Mutating a minibinder against a redoxin domain-containing protein

The target is a redoxin domain-containing protein from Pseudomonadota.

Target sequence: MRGPLRSSLARGLVLLTGLALMTAGCRAETGVVPPAPAPAFTHTAPAQWIGSPPLTLAALRGKVVLLDVWAFECWNCYRSFPWLNAMAARLEPRGLQVIGVHTPEFDREKDRGRLEAKVAEFGLHHPVMIDNDWSYWNALGNRYWPAWYVLDRQGRIRGRFIGETHAGDAQAQRIEALIETLLTEPG

Starting binder sequence: MTKEERLADNLPRLREAYARMEELSRELAAAVDAGDDERLERVHYRLGVSADTAEHIADEIAR

Structure prediction before any mutation:
């Protein structure tokens, strides 16, 4: 009989590393951050926007903005949309603007027609910026899908949150509490 | 929808998801070799997202 490296050292290391990182990855990248100007939107052509003309941060001054960085094959993003849509319906009348940033993981996600169909299928009524070249993903320093960026009325990033989010969970409560706080701040 | 139609609709999606997981697994190994904990965390998270997508597609095929 051969060798235990079936290789218990290699398997043990991978399993331990995987377990620790899964746990850390789910928790490590959430929270309120010191205010910093959000990067300007990197897509300015009408063909790069769904559901609105091209928007600018200047035009959004006075609104609290939630950026949703997503991709339409991302199952974790899809599972977050019931929460996102319910929260948007409640808070948009009070001055929240949700904006989707669709950054593709797969080549098929770069097709505008497929993306429009998925936006309709998922019930997303807010504007979506098509980030096919990853330029806005990189400008945000984003690393994950889904990711949530909360901007104050002056266009400053005040919160950065990572991962699948559901109504009533701890992350939803933190994002909503931050939005509620920023909605009380002067425009 | 027949089983054959479900396969035709979903096998390319599943193959693409698995191809991305294979790429991320290689990147994970590189991050381990380099001792790059931040990169390792990022790649592991992305691997989990791709795995959840693949699981959903496989469930659609099996339905």
């Amino acid at each position: 009989m051969r060798g235990p490296l079936r290789s218990s050292l290699a398997r043990g290391l991978v399993l331990l590393t995987g377990l620790a990182l899964m746990t850390a990855g789910c928790r490590a990248e959430t929270g309120v951050v010191p205010p910093a100007p959000a990067p300007a939107f990197t897509h300015t052509a009408p063909a790069q926007w769904i559901g609105s003309p091209p928007l600018t941060l200047a035009a959004l001054r006075g609104k609290v903005v939630l950026l949703d960085v997503w991709a339409f094959e991302c199952w974790n993003c899809y599972r977050s949309f019931p929460w996102l849509n319910a929260m948007a319906a409640r808070l948009e009348p009070r001055g929240l603007q949700v904006i989707g940033v669709h950054t593709p993981e797969f080549d098929r996600e770069k097709d505008r027609g497929r993306l429009e169909a998925k936006v309709a299928e998922f019930g997303l009524h807010h504007p979506v910026m098509i980030d096919n070249d990853w330029s806005y993903w990189n400008a945000l320093g984003n690393r994950y899908w889904p990711a949530w960026y909360v901007l104050d009325r002056q266009g400053r990033i005040r919160g950065r949150f990572i991962g699948e989010t559901h109504a009533g969970d701890a992350q939803a409560q933190r994002i909503e509490a931050l939005i509620e706080t920023l909605l009380t701040e002067p425009g | 929808m027949t089983k054959e139609e479900r396969l035709a609709d979903n096998l390319p999606r599943l193959r693409e998801a698995y191809a991305r997981m294979e790429e991320l697994s290689r990147e994970l190994a590189a991050a381990v070799d380099a001792g790059d904990d931040e990169r390792l965390e990022r790649v592991h998270y992305r691997l989990g997202v791709s795995a959840d997508t693949a699981e959903h597609i496989a469930d659609e095929i099996a339905r």

Every structure and outcome here comes from computational prediction, and no affinity has been measured.

What does E41D, in the binder's second helix, do to the starting design? It is predicted to be tolerated. The side chain shortens and keeps its charge, but neither version can be placed reliably on the target. The starting design remains the template, the best design so far, on which each trial builds.

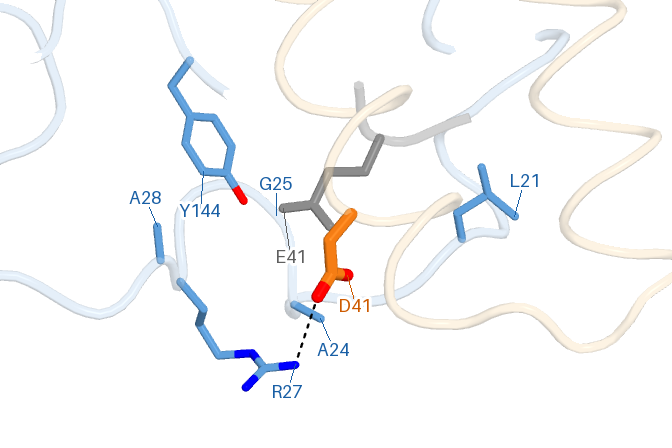
E41D near target R27 and Y144, with the old side chain gray, the new one orange and target residues blue. These views use one predicted model apiece and draw its polar contacts as dashes; some don't hold up in repeat predictions, and the text doesn't count them.

How does T53M, further along that helix, fare? It is predicted to impair binding and is dropped. Methionine is longer than threonine and lacks its hydroxyl, but without a dependable model of the complex the cause stays open.

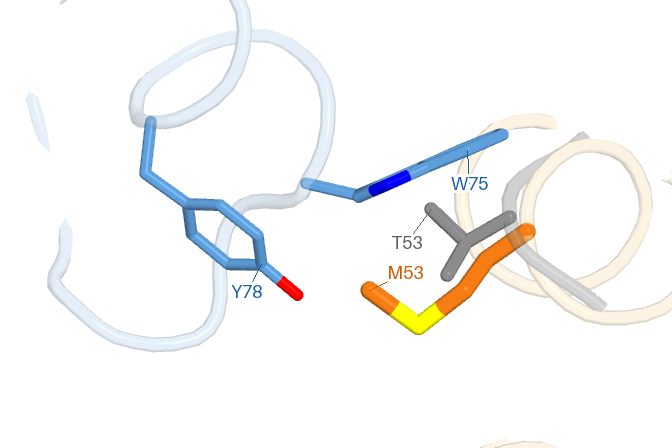
T53M near target W75 and Y78, with the old binder overlaid on the new pose.

What if E41S removes the charge at binder position 41? Predicted binding is about the same, and the template stays. The binder's placement is still uncertain, with no clear preference among glutamate, aspartate and serine here.

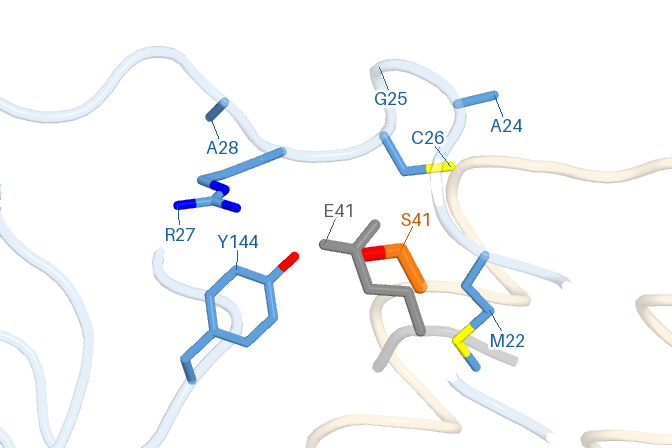
E41S near target C26, R27 and Y144.

What comes of pairing E16V in the first helix with H56L in the second? The pair is predicted to diminish binding and is set aside. Both mutations make a polar position hydrophobic, but there are no trustworthy contacts to interpret, and neither can be blamed alone.

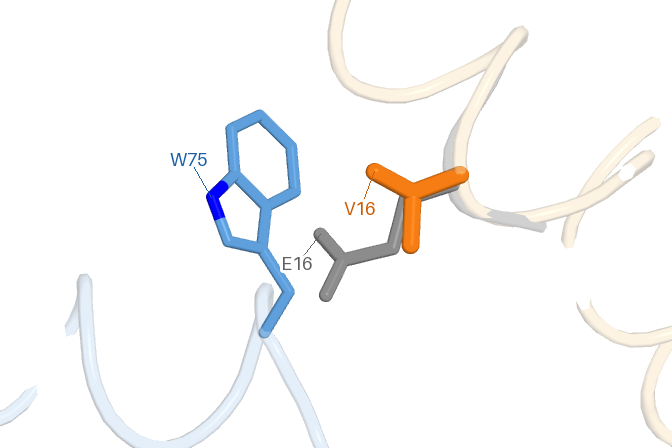
E16V near target W75, with the old binder overlaid on the new pose.

How does S50V, in the second helix, compare? It is predicted to improve binding and joins the template. The binder now takes a well-defined position, with V50 resting against E105 and F106 in a target loop. Valine probably offers the phenylalanine ring a better nonpolar surface than the small, polar serine does.

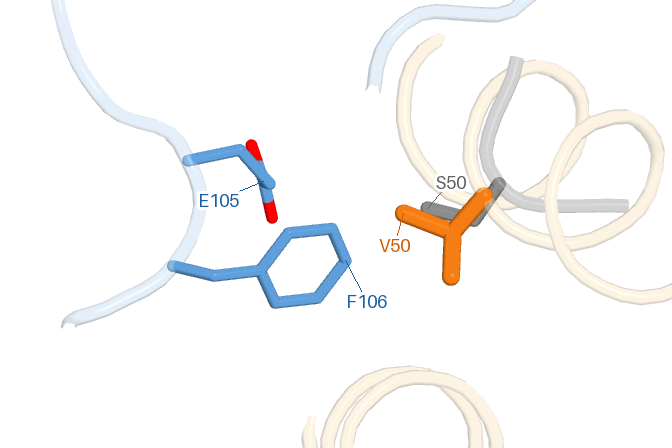
S50V beside target E105 and F106.

Does H44F, in the same helix, make a difference? It is predicted to be neutral and is not kept. Neither histidine nor phenylalanine makes lasting contact with the target, which may explain the indifference.

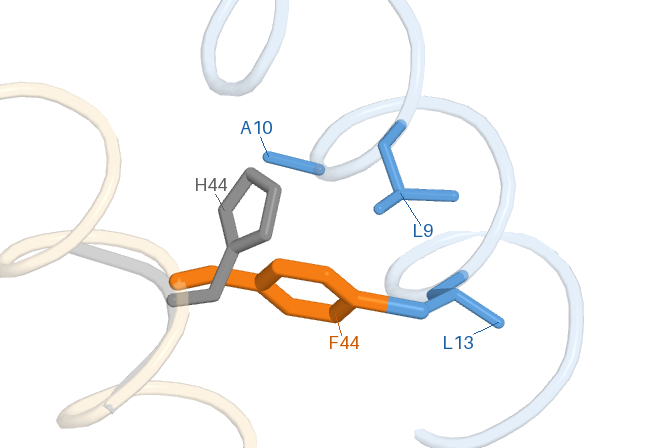
H44F with target L9, A10 and L13, the old binder overlaid on the new pose.

What about H44R together with V49N, both in the second helix? This trial is predicted to boost binding greatly, and both mutations enter the template. Binder position 44 still has no steady partner. V49 only grazes target C74, N76 and W145, whereas N49 hydrogen bonds to the W145 backbone. That bond plausibly drives the gain, though this trial alone cannot separate the mutations. The gain comes even though binder R20 loses its packing and backbone hydrogen bond with target E105, and binder Y45 its bond to the W145 backbone.

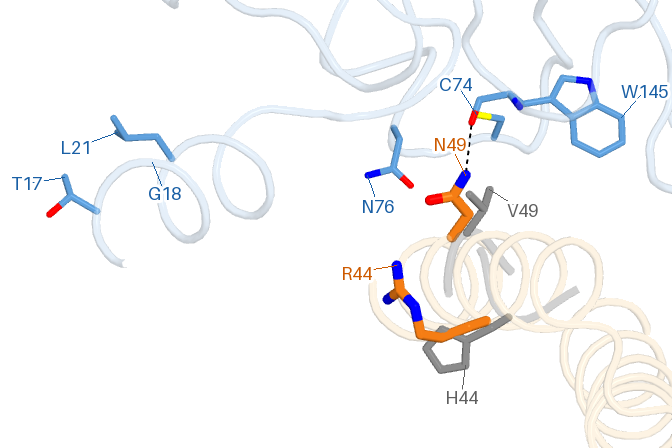
V49N and H44R, with target residues including C74, N76 and W145.

What happens with D52R and H56N, later in the second helix? Together they are predicted to be damaging, so the template stands. Binder D52 hydrogen bonds to target N76 and forms a salt bridge with target R79. Arginine keeps the hydrogen bond and leans on target W75, but loses the bridge. Binder N56 retains histidine's contact with W75 and adds a hydrogen bond to target Y78. The lost charge pair may outweigh these additions, although neither mutation is tested alone.

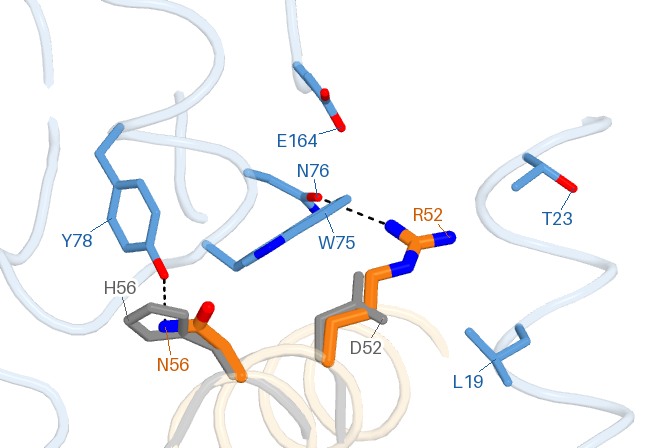
D52R and H56N near target W75, N76 and Y78, with the old binder overlaid on the new pose.

How does the second helix respond to R42I? The mutation is predicted to be advantageous and is carried forward. Binder R42 lies against target R143 and Y144, bringing two positive charges close together. Isoleucine touches the same loop residues, so it probably preserves the packing while relieving the repulsion.

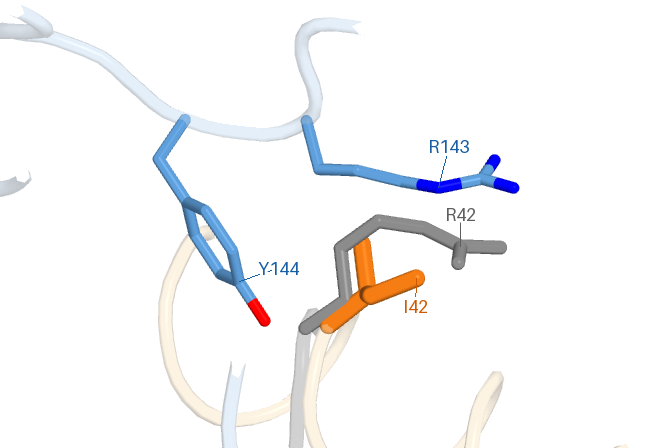
R42I beside target R143 and Y144.

What does L24F do in the first helix? It is predicted to diminish binding and is not kept. Leucine and phenylalanine both merely brush target E105. Elsewhere, binder R46 trades its hydrogen bond to the target R143 backbone for a salt bridge with E105 and contact with target W145. The cost may therefore be indirect.

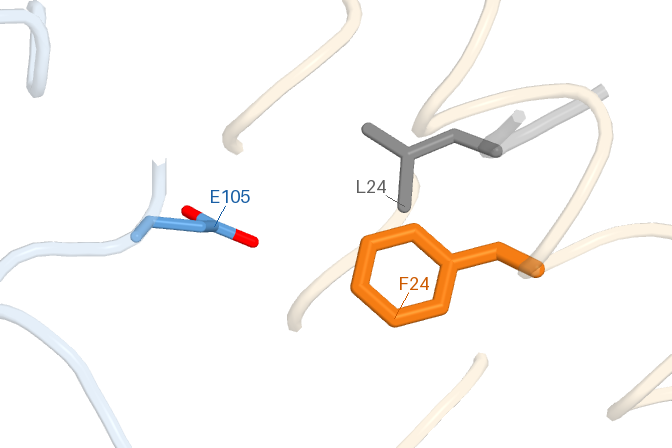
L24F beside target E105.

And R13W, earlier in that helix? It is predicted to impair binding severely, and R13 stays. Both side chains lie against target E73 and R108, but only arginine forms a salt bridge with E73. Binder A17 gains contact with target F106, while binder R46, D52 and T53 lose hydrogen bonds to target R143, N76 and W75, respectively. Escaping the like charge of R108 apparently cannot repay these losses.

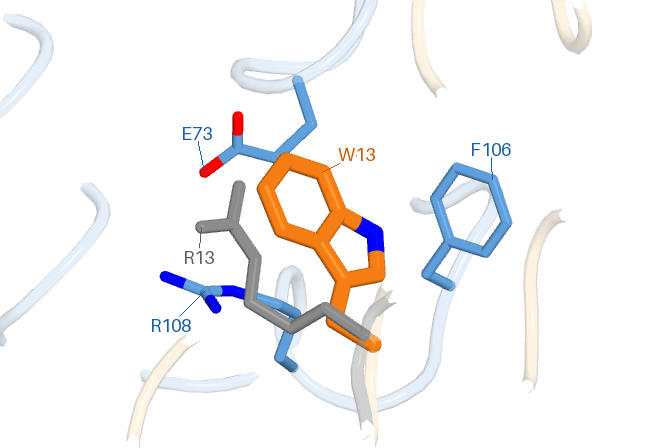
R13W near target E73, F106 and R108, with the old binder overlaid on the new pose.

What follows when R20A trims a side chain in the first helix? The mutation is predicted to be damaging and is dropped. Alanine still touches target F106 but gives up arginine's salt bridge with target E105. Binder R46 pairs with E105 instead and loses its bond to the target R143 backbone. R20 may thus both supply a charge partner and leave R46 free for that bond.

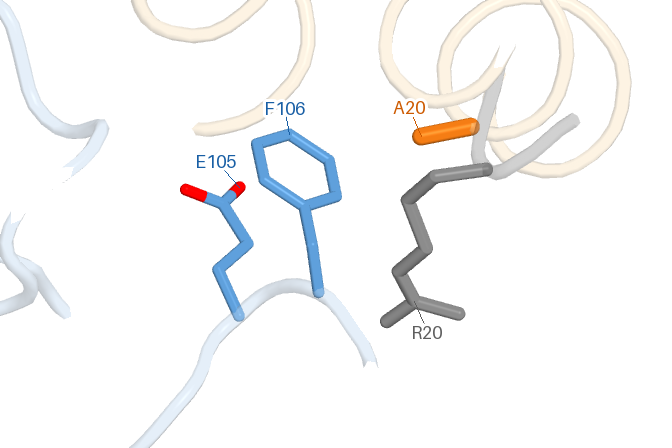
R20A beside target E105 and F106.

How does H56Y, late in the second helix, compare with the template? It is predicted to impair binding, so histidine stays. Either ring rests on target W75, and the contacts do not explain the difference.

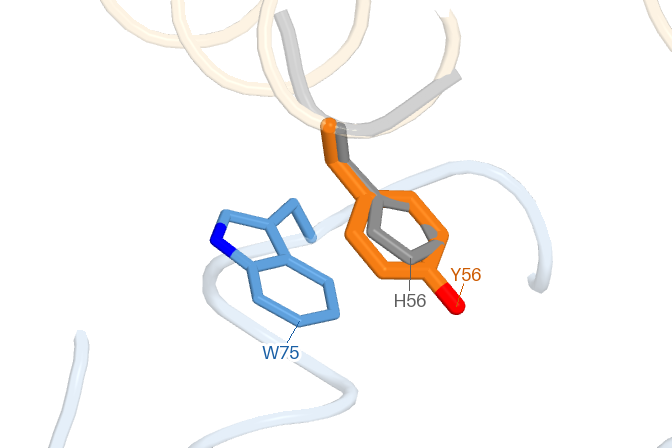
H56Y beside target W75.

What if L24F is combined with D52P? The pair is predicted to diminish binding sharply and is discarded. F24 again only skims target E105, while P52 touches target W75 in place of aspartate's links to target N76 and R79. Binder Y45, R46 and N49 find new contacts, but the binder loses the R20 salt bridge, I42's contact with target Y144 and R46's bond to target R143. Since L24F alone costs less, proline seems to add harm, perhaps by disturbing the second helix as well as removing the charge.

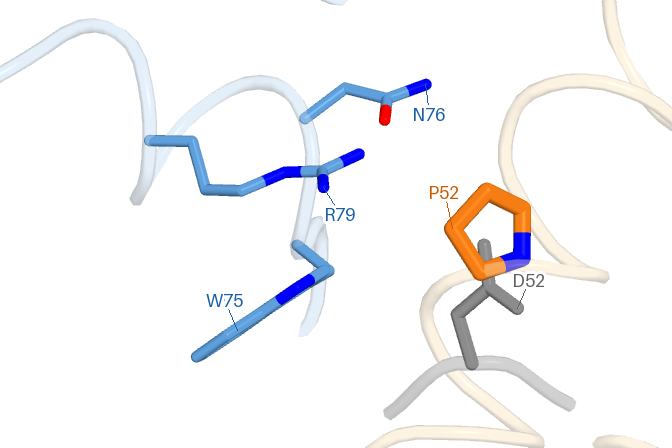
D52P beside target W75, N76 and R79.

What do I42V and N49Y do together in the second helix? They are predicted to be highly damaging, and neither is kept. Valine retains isoleucine's contacts with target R143 and Y144. Tyrosine presses against target C74, E105 and W145 but lacks asparagine's bond to the W145 backbone, which binder Y45 takes up. Binder E38 and R46 gain contacts, yet binder R46, D52 and T53 lose hydrogen bonds. The bulky ring is the likelier culprit, though it is not tested alone.

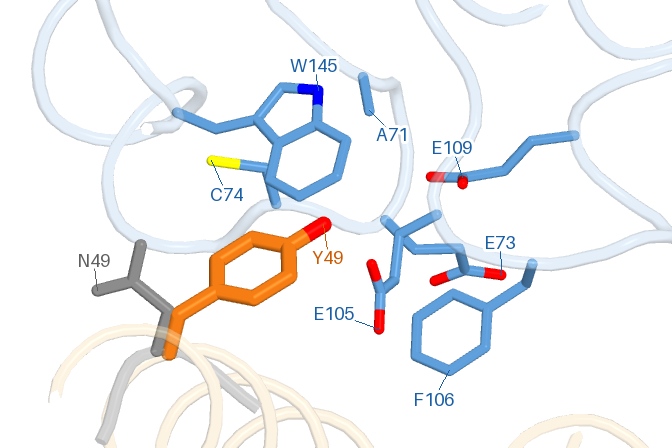
N49Y among target residues including C74, E105 and W145.

What is the effect of P12E, in the first helix? It is predicted to boost binding and becomes part of the template. Proline has no steady target contact, whereas glutamate forms a salt bridge with target R108, and binder E16 gains one too. Charge matching probably helps, and removing a proline may also steady the helix.

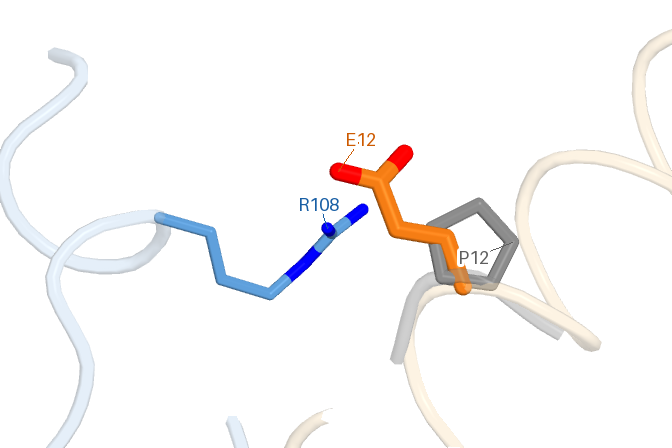
P12E beside target R108.

What happens when R44H restores the starting residue at binder position 44? It is predicted to be tolerated, and the template keeps R44. Neither residue holds a contact with the target. This supports the inference that V49N supplies the benefit in its earlier pairing with H44R.

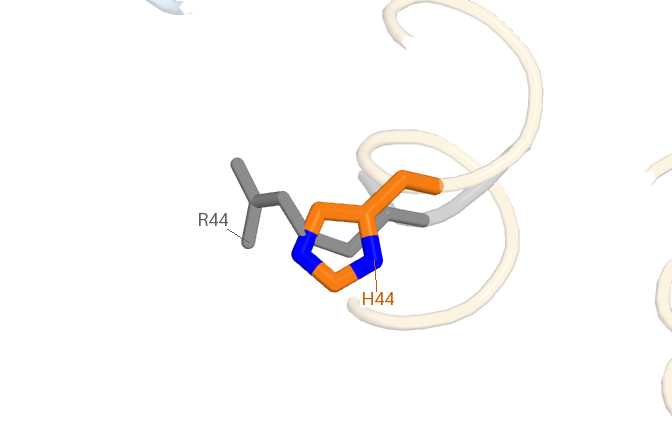
R44H, with no target residue close enough to draw.

The best design overall carries P12E, R42I, H44R, V49N and S50V. It is predicted to bind far better than the starting design, with a confidently modelled interface.

Final binder sequence: MTKEERLADNLERLREAYARMEELSRELAAAVDAGDDERLEIVRYRLGNVADTAEHIADEIAR

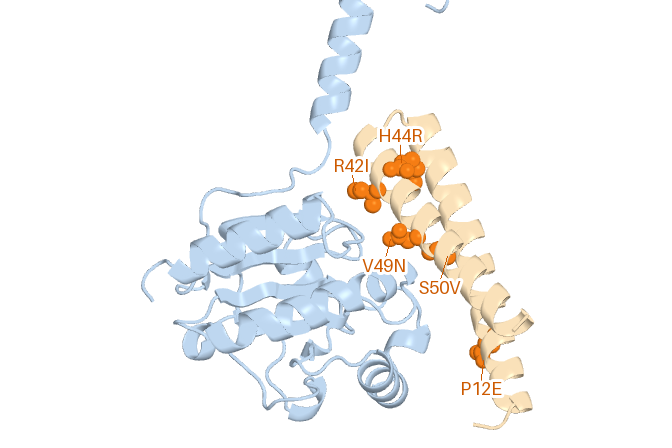
The final complex, with the target pale blue, the binder pale orange and side chains that differ from the start as orange spheres.

On the binder's first helix, the predictions favor matched charges: acidic D9, E12 and E16 around target R108, and arginines at 13 and 20 for target E73 and E105. On the second helix, they favor nonpolar I42 against target R143 and Y144, nonpolar V50 against target F106, and a compact hydrogen bonding residue, N49, at the target W145 backbone. Binder D52 pairs with target R79, H56 rests on target W75, and R46 and T53 bond to the target backbone. Binder E38 and Y45 also meet target R143 and Y144, respectively, though they, like D9 and R46, are never varied.

The predictions argue against a positive charge at binder position 42, losing the arginine at 13 or 20, phenylalanine at 24 and tyrosine at 56. Paired trials also caution against a bulky ring at 49 and arginine or proline at 52. Position 44 accepts every residue tried. Overall, added packing does not appear to make up for lost salt bridges and backbone hydrogen bonds.